# Side-chain swaps in a minibinder for methylglutaconyl-CoA hydratase

The target, methylglutaconyl-CoA hydratase from Pseudomonas: MANLADSRELAELMHNLYQLKIPTLAVVQGAAFGGALGLISCCDMAIGTVDAQLCLSEVRIGLAPAVISPFVVQAIGERTARRYALTAERFSGQRAQELGLFAECYAADALEPAVAEWVDTLLLNSPQAMLASKDLLREVGSGVLTPALRRYTENAIARIRVSPEGQEGLRAFLDKRKPAWQEPQA

The starting minibinder, 63 residues long: MKEVKISSKKRGHQEIIIKNIDNKPLVLGFLGDIKEIFEFKLDKDSTSELLEVINKIQKEIDK

Structure prediction before any mutation:
Amino acid sequence: MANLADSRELAELMHNLYQLKIPTLAVVQGAAFGGALGLISCCDMAIGTVDAQLCLSEVRIGLAPAVISPFVVQAIGERTARRYALTAERFSGQRAQELGLFAECYAADALEPAVAEWVDTLLLNSPQAMLASKDLLREVGSGVLTPALRRYTENAIARIRVSPEGQEGLRAFLDKRKPAWQEPQA
Amino acid sequence: MKEVKISSKKRGHQEIIIKNIDNKPLVLGFLGDIKEIFEFKLDKDSTSELLEVINKIQKEIDK
Repeated sequence: MANLADSRELAELMHNLYQLKIPTLAVVQGAAFGGALGLISCCDMAIGTVDAQLCLSEVRIGLAPAVISPFVVQAIGERTARRYALTAERFSGQRAQELGLFAECYAADALEPAVAEWVDTLLLNSPQAMLASKDLLREVGSGVLTPALRRYTENAIARIRVSPEGQEGLRAFLDKRKPAWQEPQA
Repeated sequence: MKEVKISSKKRGHQEIIIKNIDNKPLVLGFLGDIKEIFEFKLDKDSTSELLEVINKIQKEIDK
């Protein structure tokens, strides 16, 4: 029987993937149920095949999607997550795109080229700016525009602008050259 | 490019493939057999292995 230590380790995996300081892309083919769906929900982006099959299957065996639930709710919303968690119905990759879980879905033979294009696009961008953006967007996504949240956003852009990588981006733009993060390391 | 493959040992086949290209984007591939799956959970060994891989990647980023 799984014990509390096993549940804590799964929660730590979800947390550490969710907080990883590089962009994460899930790529889904075939079936992805339960914990796999949780991991997909922890990634910054997900894509997959139109005929992929996803399922929150826990209630079929008398369990609930406990550890994964914060990430699933964030990815597709509480009302939608509640539907699929209670019905344990499968949903397709096309449905996943409609729900916002997948950014895009593809025919099977188009998936690998699409992955390459997603990765190339991410590699064009400042790693620091992408990390700051995902941290910022997760913070603002939780709520109401309070004075504290407004100040948080003001401070975040100020920090990014004066950072070494932010200054490299501006200087590269003014000099009409590629920024350093796009160059291979010598 | 580094590739780590983790396969579920319980109730069907789920492969989780981690690709790390120059330590920038992390790609997690999920491949599962639709016909063989009734219920699907990461087992303890797979969870521990994934966690170890994720932690190693984060350590490299922090350097």

The binder's third strand pairs, backbone to backbone, with the target's stretch from P23 to A31. A binder loop then passes target F33 and I61, and the binder's helix lies along the target's D6 to I22 segment, where leucines sit among polar and charged residues. All structures and binding effects here come from computation, and none is measured.

Every swap is in the binder. Each mutant is made from the running best and compared with it, beginning with the starting design.

## F to Y at position 30, K to Y at position 44, N to L at position 55

What is the expected affinity change for this mutant? A decrease.

Binder F30 pairs with target V27 and Q29 and rests against V28, A36, L39 and I40, while binder K44 forms salt bridges with target D6 and E9. The mutant shifts on the target, and neither tyrosine keeps a steady contact. Binder L55 still touches target N16 but cannot hydrogen-bond to it as asparagine does. Any of these losses could contribute, and the starting design stays.

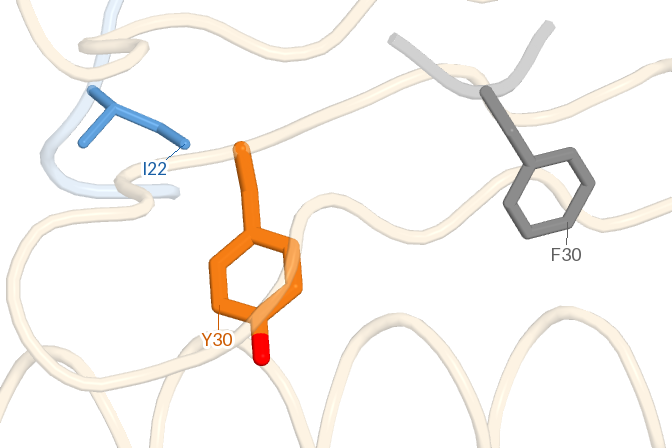
F to Y at position 30 near target I22, with the old binder laid onto the new pose, the old side chain gray, the new orange and the target blue. Only one of the repeated predictions is pictured each time, with dashes for its possible hydrogen bonds; the text goes by what most predictions agree on, which may be fewer bonds.

## E to S at position 39, L to A at position 50, N to E at position 55

What verdict would you give these swaps for binding the target? Very unfavourable; predicted binding falls sharply.

Before the swaps, binder E39 leans on target I61, L50 on target L13, and N55 hydrogen-bonds to target N16. The mutant cannot be placed reliably, so its contacts are unknown. Alanine may leave a gap in the helix's hydrophobic face, but that is an inference.

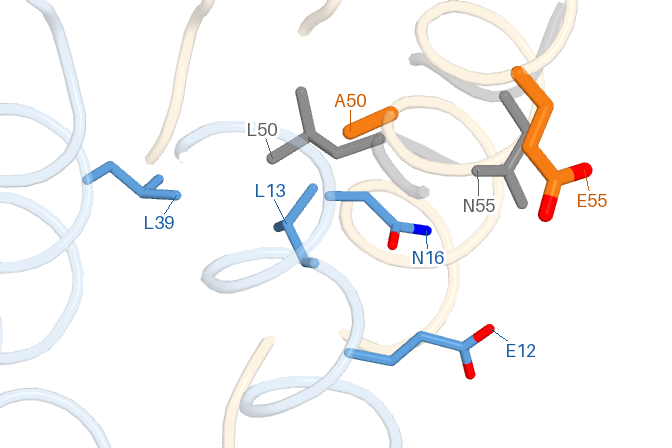
L to A at position 50 and N to E at position 55, with target E12, L13, N16 and L39.

## F to I at position 40, T to K at position 47, Q to N at position 58

Judge this mutant: does predicted binding drop? Yes, steeply.

Binder F40 touches target F33, T47 nestles among target E9, L10 and L13, and Q58 hydrogen-bonds to the backbone of target K21. No trustworthy pose emerges for the mutant. Lysine may be too long for threonine's niche, and asparagine too short to reach that backbone.

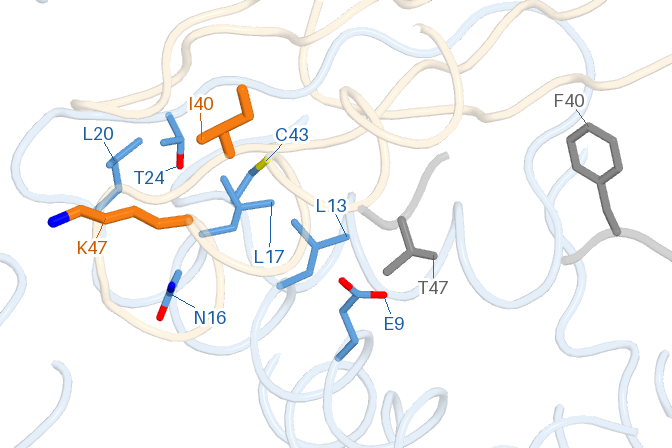
F to I at position 40 and T to K at position 47, laid onto the earlier pose, with target residues including E9, L13 and L17.

## F to M at position 30, F to Y at position 40

True or false: relative to the running best, these swaps would favor binding. False; predicted binding is about the same.

Binder M30 keeps the backbone pairing and still meets target A36, L39 and I40, though not V28. Binder Y40 only grazes target F33, while small gains appear elsewhere. A flexible hydrophobic chain seems able to stand in for the ring at 30, but the starting design remains the running best.

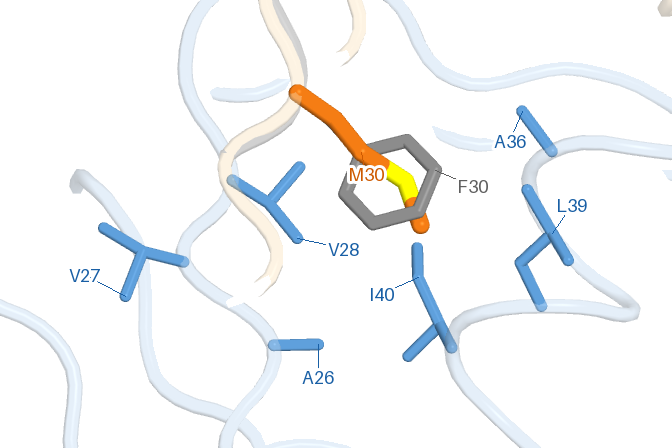
F to M at position 30, with target V28, A36, L39 and I40.

## F to W at position 30, L to I at position 31

If you tried these swaps, what outcome would you anticipate? A predicted improvement, and this mutant becomes the running best.

Binder W30 keeps the strand pairing, trades target V28 and I40 for A32, and adds a hydrogen bond to the backbone of target A31. Binder I31 has less contact with target Q29 than leucine does. Tryptophan's ring NH, a donor that phenylalanine lacks, could explain the gain, though the two swaps are not separated.

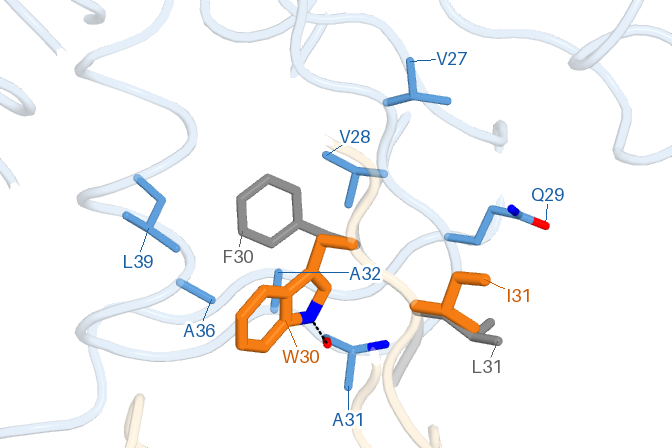
F to W at position 30 and L to I at position 31, with target Q29, A31, A32, A36 and L39.

## G to V at position 29, I to V at position 34, S to E at position 48

What affinity change is expected here? A decrease, so the swaps are dropped.

Binder G29 scarcely meets the target. In a shifted pose, V29 pairs with target L25 and V27, previously the partners of binder L28, which suggests the strand has slipped. Binder V34 loses isoleucine's contact with target G30. At 48, a hydrogen bond to target E9 gives way to two negative charges close together.

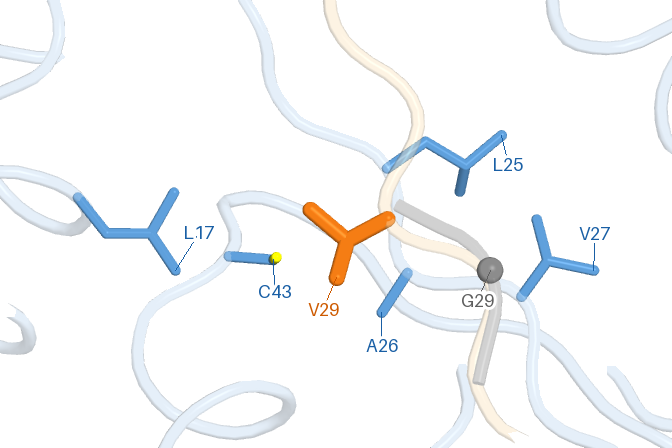
G to V at position 29, with target L25, V27 and C43.

## I to V at position 34, L to K at position 51

What is your verdict on this pair? Strongly unfavourable; modelled binding goes far down.

Binder L51 lies across target E12, L13 and N16. K51 gains salt bridges with target E9 and E12 but leaves N16, and binder V34 again has no steady partner. The salt bridges may be too exposed to water to repay the loss of leucine's snug fit.

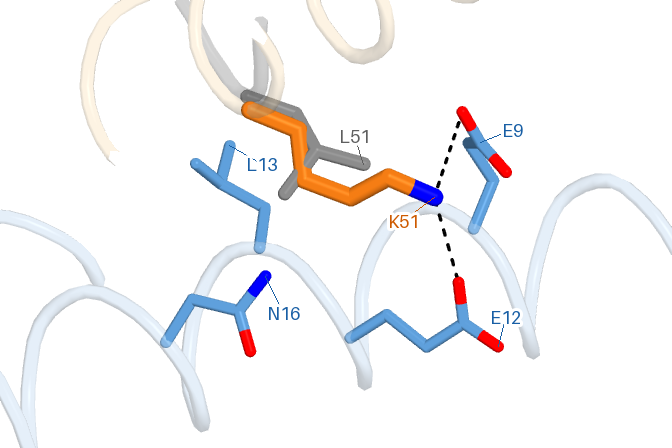
L to K at position 51, with target E9, E12, L13 and N16.

## G to L at position 32, E to F at position 36

Judge these swaps: does computed binding drop? Yes, by a wide margin.

Binder G32 ends the strand pairing with backbone hydrogen bonds to target Q29 and A31, and the backbone of binder E36 bonds to target R90. The mutant sits in a different pose, where neither new residue has a stable contact. Glycine may supply a backbone shape or a close approach that leucine cannot.

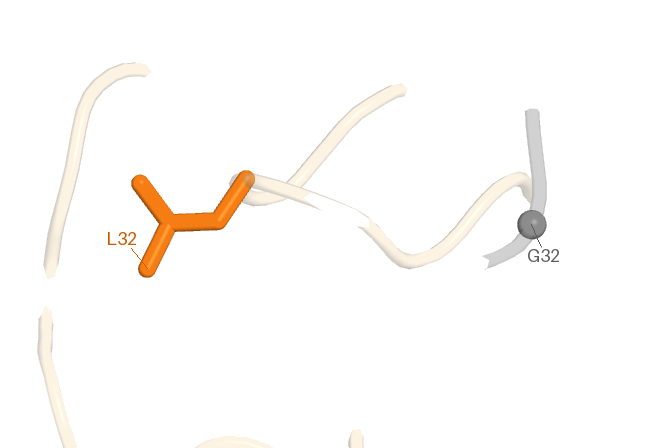
G to L at position 32, with the old binder laid onto the new pose and no target residue near enough to draw.

## L to Y at position 50, I to Q at position 54

True or false: these swaps would favor binding. False; they are predicted to disfavor it heavily.

Binder L50 touches target L13 and L39, and I54 covers target N16 and L17. The mutant has no dependable placement. A bulky ring and a polar amide probably suit this leucine-rich surface poorly. Both smaller and larger replacements at 50 now appear in mutants with large predicted losses, although always alongside other swaps.

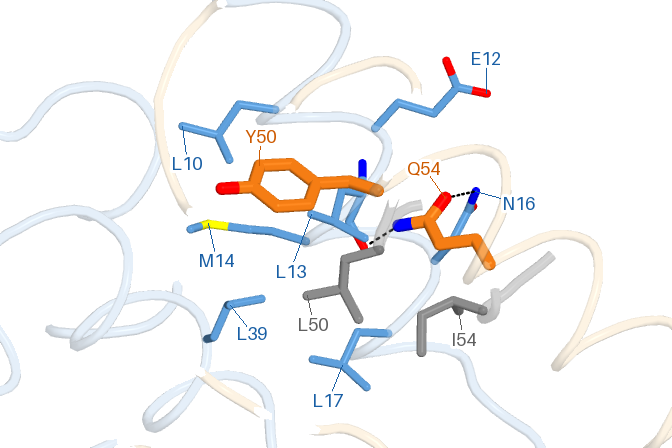
L to Y at position 50 and I to Q at position 54, with target L13, N16, L17 and L39.

## L to Y at position 28, E to D at position 39, K to R at position 44

What would you anticipate from these three swaps? A large decline in predicted binding.

Binder L28 pairs with target L25 and V27 and touches C43. As the pose shifts, Y28 loses that pairing and lies against target L25, V115 and V119 instead. Binder D39 leaves target S57 and I61, and R44 touches target D6 without lysine's salt bridges. Tyrosine may be too large for the space beside C43.

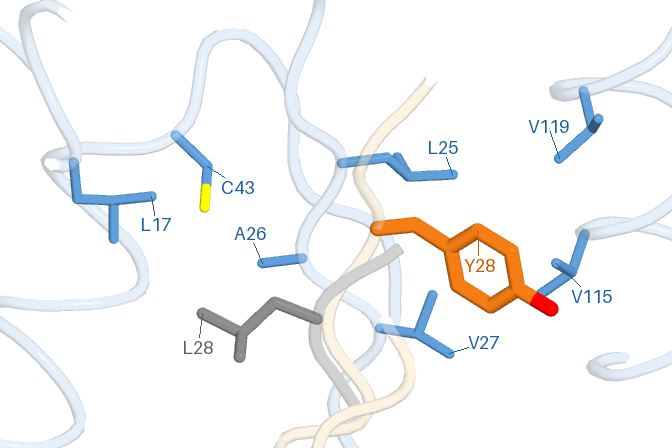
L to Y at position 28, with target L25, V27, C43, V115 and V119.

## L to T at position 26, I to W at position 34, S to H at position 48

What is the expected change in affinity? A large decrease.

Binder L26 pairs with target P23 and L25 and tucks against L20, I22 and T24. The mutant adopts another pose, with neither T26 nor W34 steadily engaged, although H48 keeps a hydrogen bond to target E9. Smaller, more polar threonine plausibly weakens a hydrophobic anchor of the strand.

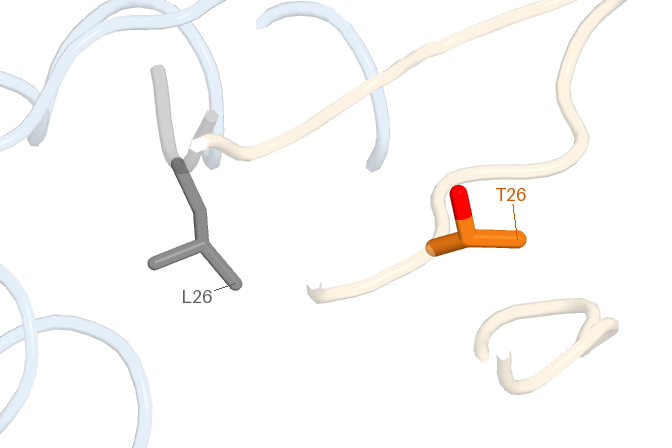
L to T at position 26, with the old binder laid onto the new pose and no target residue within drawing range.

## P to L at position 25, W to Y at position 30, S to Y at position 48

What verdict would you give this mutant? Very favourable; predicted binding rises sharply, making it the running best.

Binder L25 meets the same target residues as proline: P23, V119, L122 and L123. Y30 keeps the strand pairing and target A32 and A36, but gives up L39 and the hydrogen bond to A31. Y48 only brushes target E9. Elsewhere, binder I31 settles against target Q29, and F40 against target A31 and F33.

These contacts do not readily explain so large a gain. Leucine may fill the hydrophobic patch better and suit a strand better than proline. Tyrosine at 30 also appears in the earlier mutant with Y44 and L55, which has a predicted loss, so its company seems to matter.

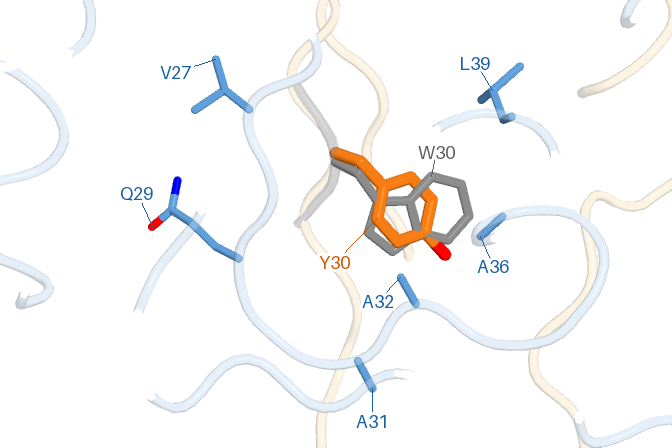
W to Y at position 30, with target A31, A32, A36 and L39.

## L to P at position 25, Y to F at position 30

Judge this pair: does predicted binding drop? Yes, it plunges.

Binder P25 keeps target L122 and L123 but loses P23 and V119, and nearby binder I21 and K24 lose contacts too. F30 touches more of the target than tyrosine does, including V28, L39 and I40, yet does not compensate. Binder Y48 is still present, so the predicted advantage appears to need L25, Y30 or both.

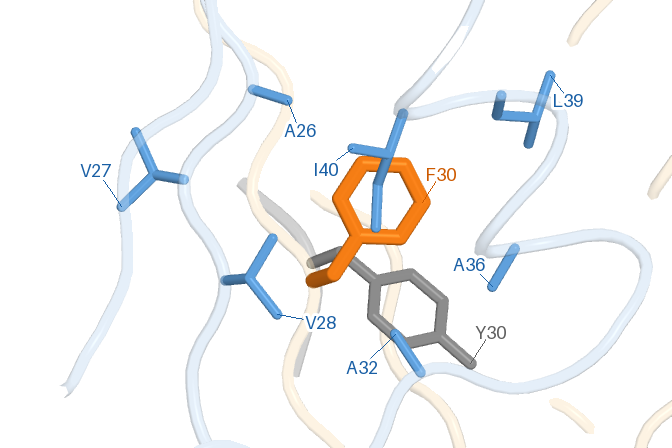
Y to F at position 30, with target V28, A36, L39 and I40.

## I to V at position 34, E to D at position 39

True or false: these swaps would favor binding. False; computed binding is essentially unaffected, and they are not kept.

Binder residue 34 moves from target Q53 to A31 and F33, while D39 leaves target I61 and just skims S57. The loop seems to tolerate shorter side chains. That hints that the earlier predicted losses involving V34 or D39 owe more to the accompanying swaps, though the background differs.

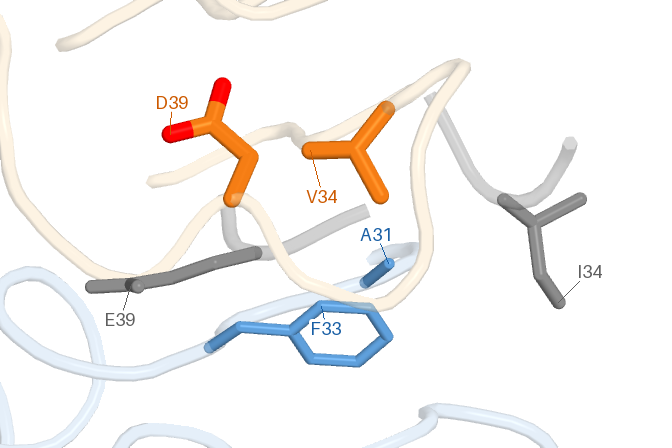
I to V at position 34 and E to D at position 39, with the old binder laid onto the new pose, near target A31 and F33.

## I to D at position 37, L to M at position 42

If you tried these swaps, what would you anticipate? Essentially no predicted change, so the running best stands.

Binder I37 hardly reaches target R60 and R90, and aspartate forms no salt bridge with either. Binder M42 stays on target G35 and exchanges L39 for A36. A peripheral swap and a like-for-like hydrophobic one appear to disturb little.

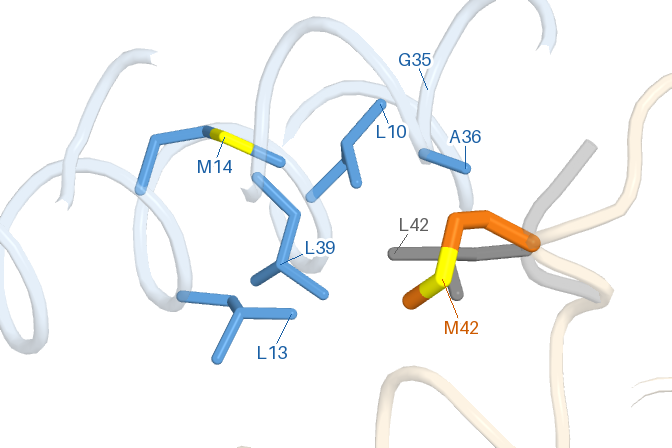
L to M at position 42, with target G35, A36 and L39.

## Y to F at position 30, I to V at position 54

What is the expected affinity change for this mutant? A decrease, and the swaps are not carried forward.

Binder F30 again spreads over target A26, V28, A36, L39 and I40. Binder V54, one carbon shorter than isoleucine, keeps target N16 but loses L17, and binder L25 lets go of target L123. Both mutants that turn Y30 into phenylalanine lose predicted affinity, but neither isolates that swap.

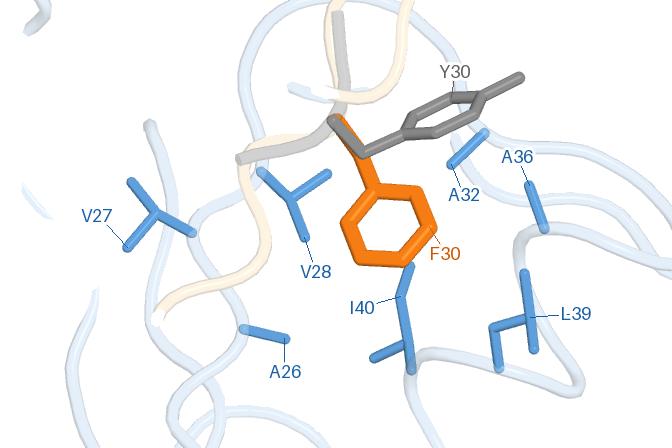
Y to F at position 30, with target A26, V28, A36, L39 and I40.

## The overall best design

The overall best carries L25, Y30, I31 and Y48. Its interface is confidently modelled, and it is predicted to bind far better than the start.

Its sequence: MKEVKISSKKRGHQEIIIKNIDNKLLVLGYIGDIKEIFEFKLDKDSTYELLEVINKIQKEIDK

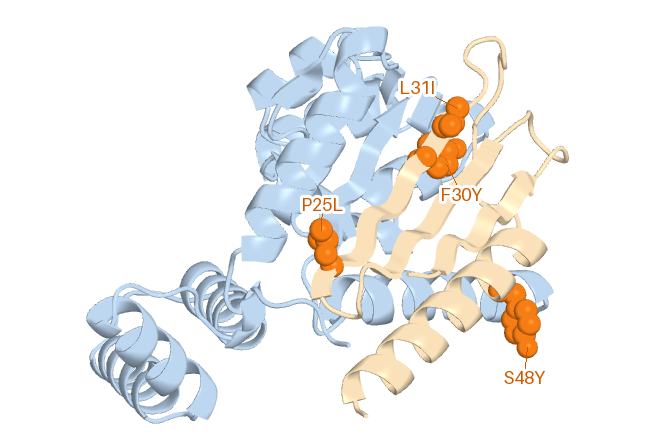
The final complex, with the target pale blue, the binder pale orange and side chains that differ from the start as orange spheres.

## What does this target want from a binder?

The predictions favor a strand paired with the target's backbone through binder positions 26, 28, 30 and 32. They favor leucine at 25 against target V119, L122 and L123, leucines at 26 and 28, and glycine at 32. Position 30 accepts several large side chains, with tyrosine faring best in the company of L25.

On the binder's helix, they favor compact T47 and aliphatic L50, L51 and I54 along target L13, N16 and L17. Around these, K44 pairs with target D6, N55 with target N16, and Q58 with the backbone of target K21. Binder loop positions 34, 37, 39 and 42 look more forgiving.

The predictions argue against bulk at binder positions 28, 29 and 32, proline at 25, an acid at 48 beside target E9, and shrinking or adding polarity to the hydrophobic anchors. Since every mutant combines swaps, each of these preferences is an inference.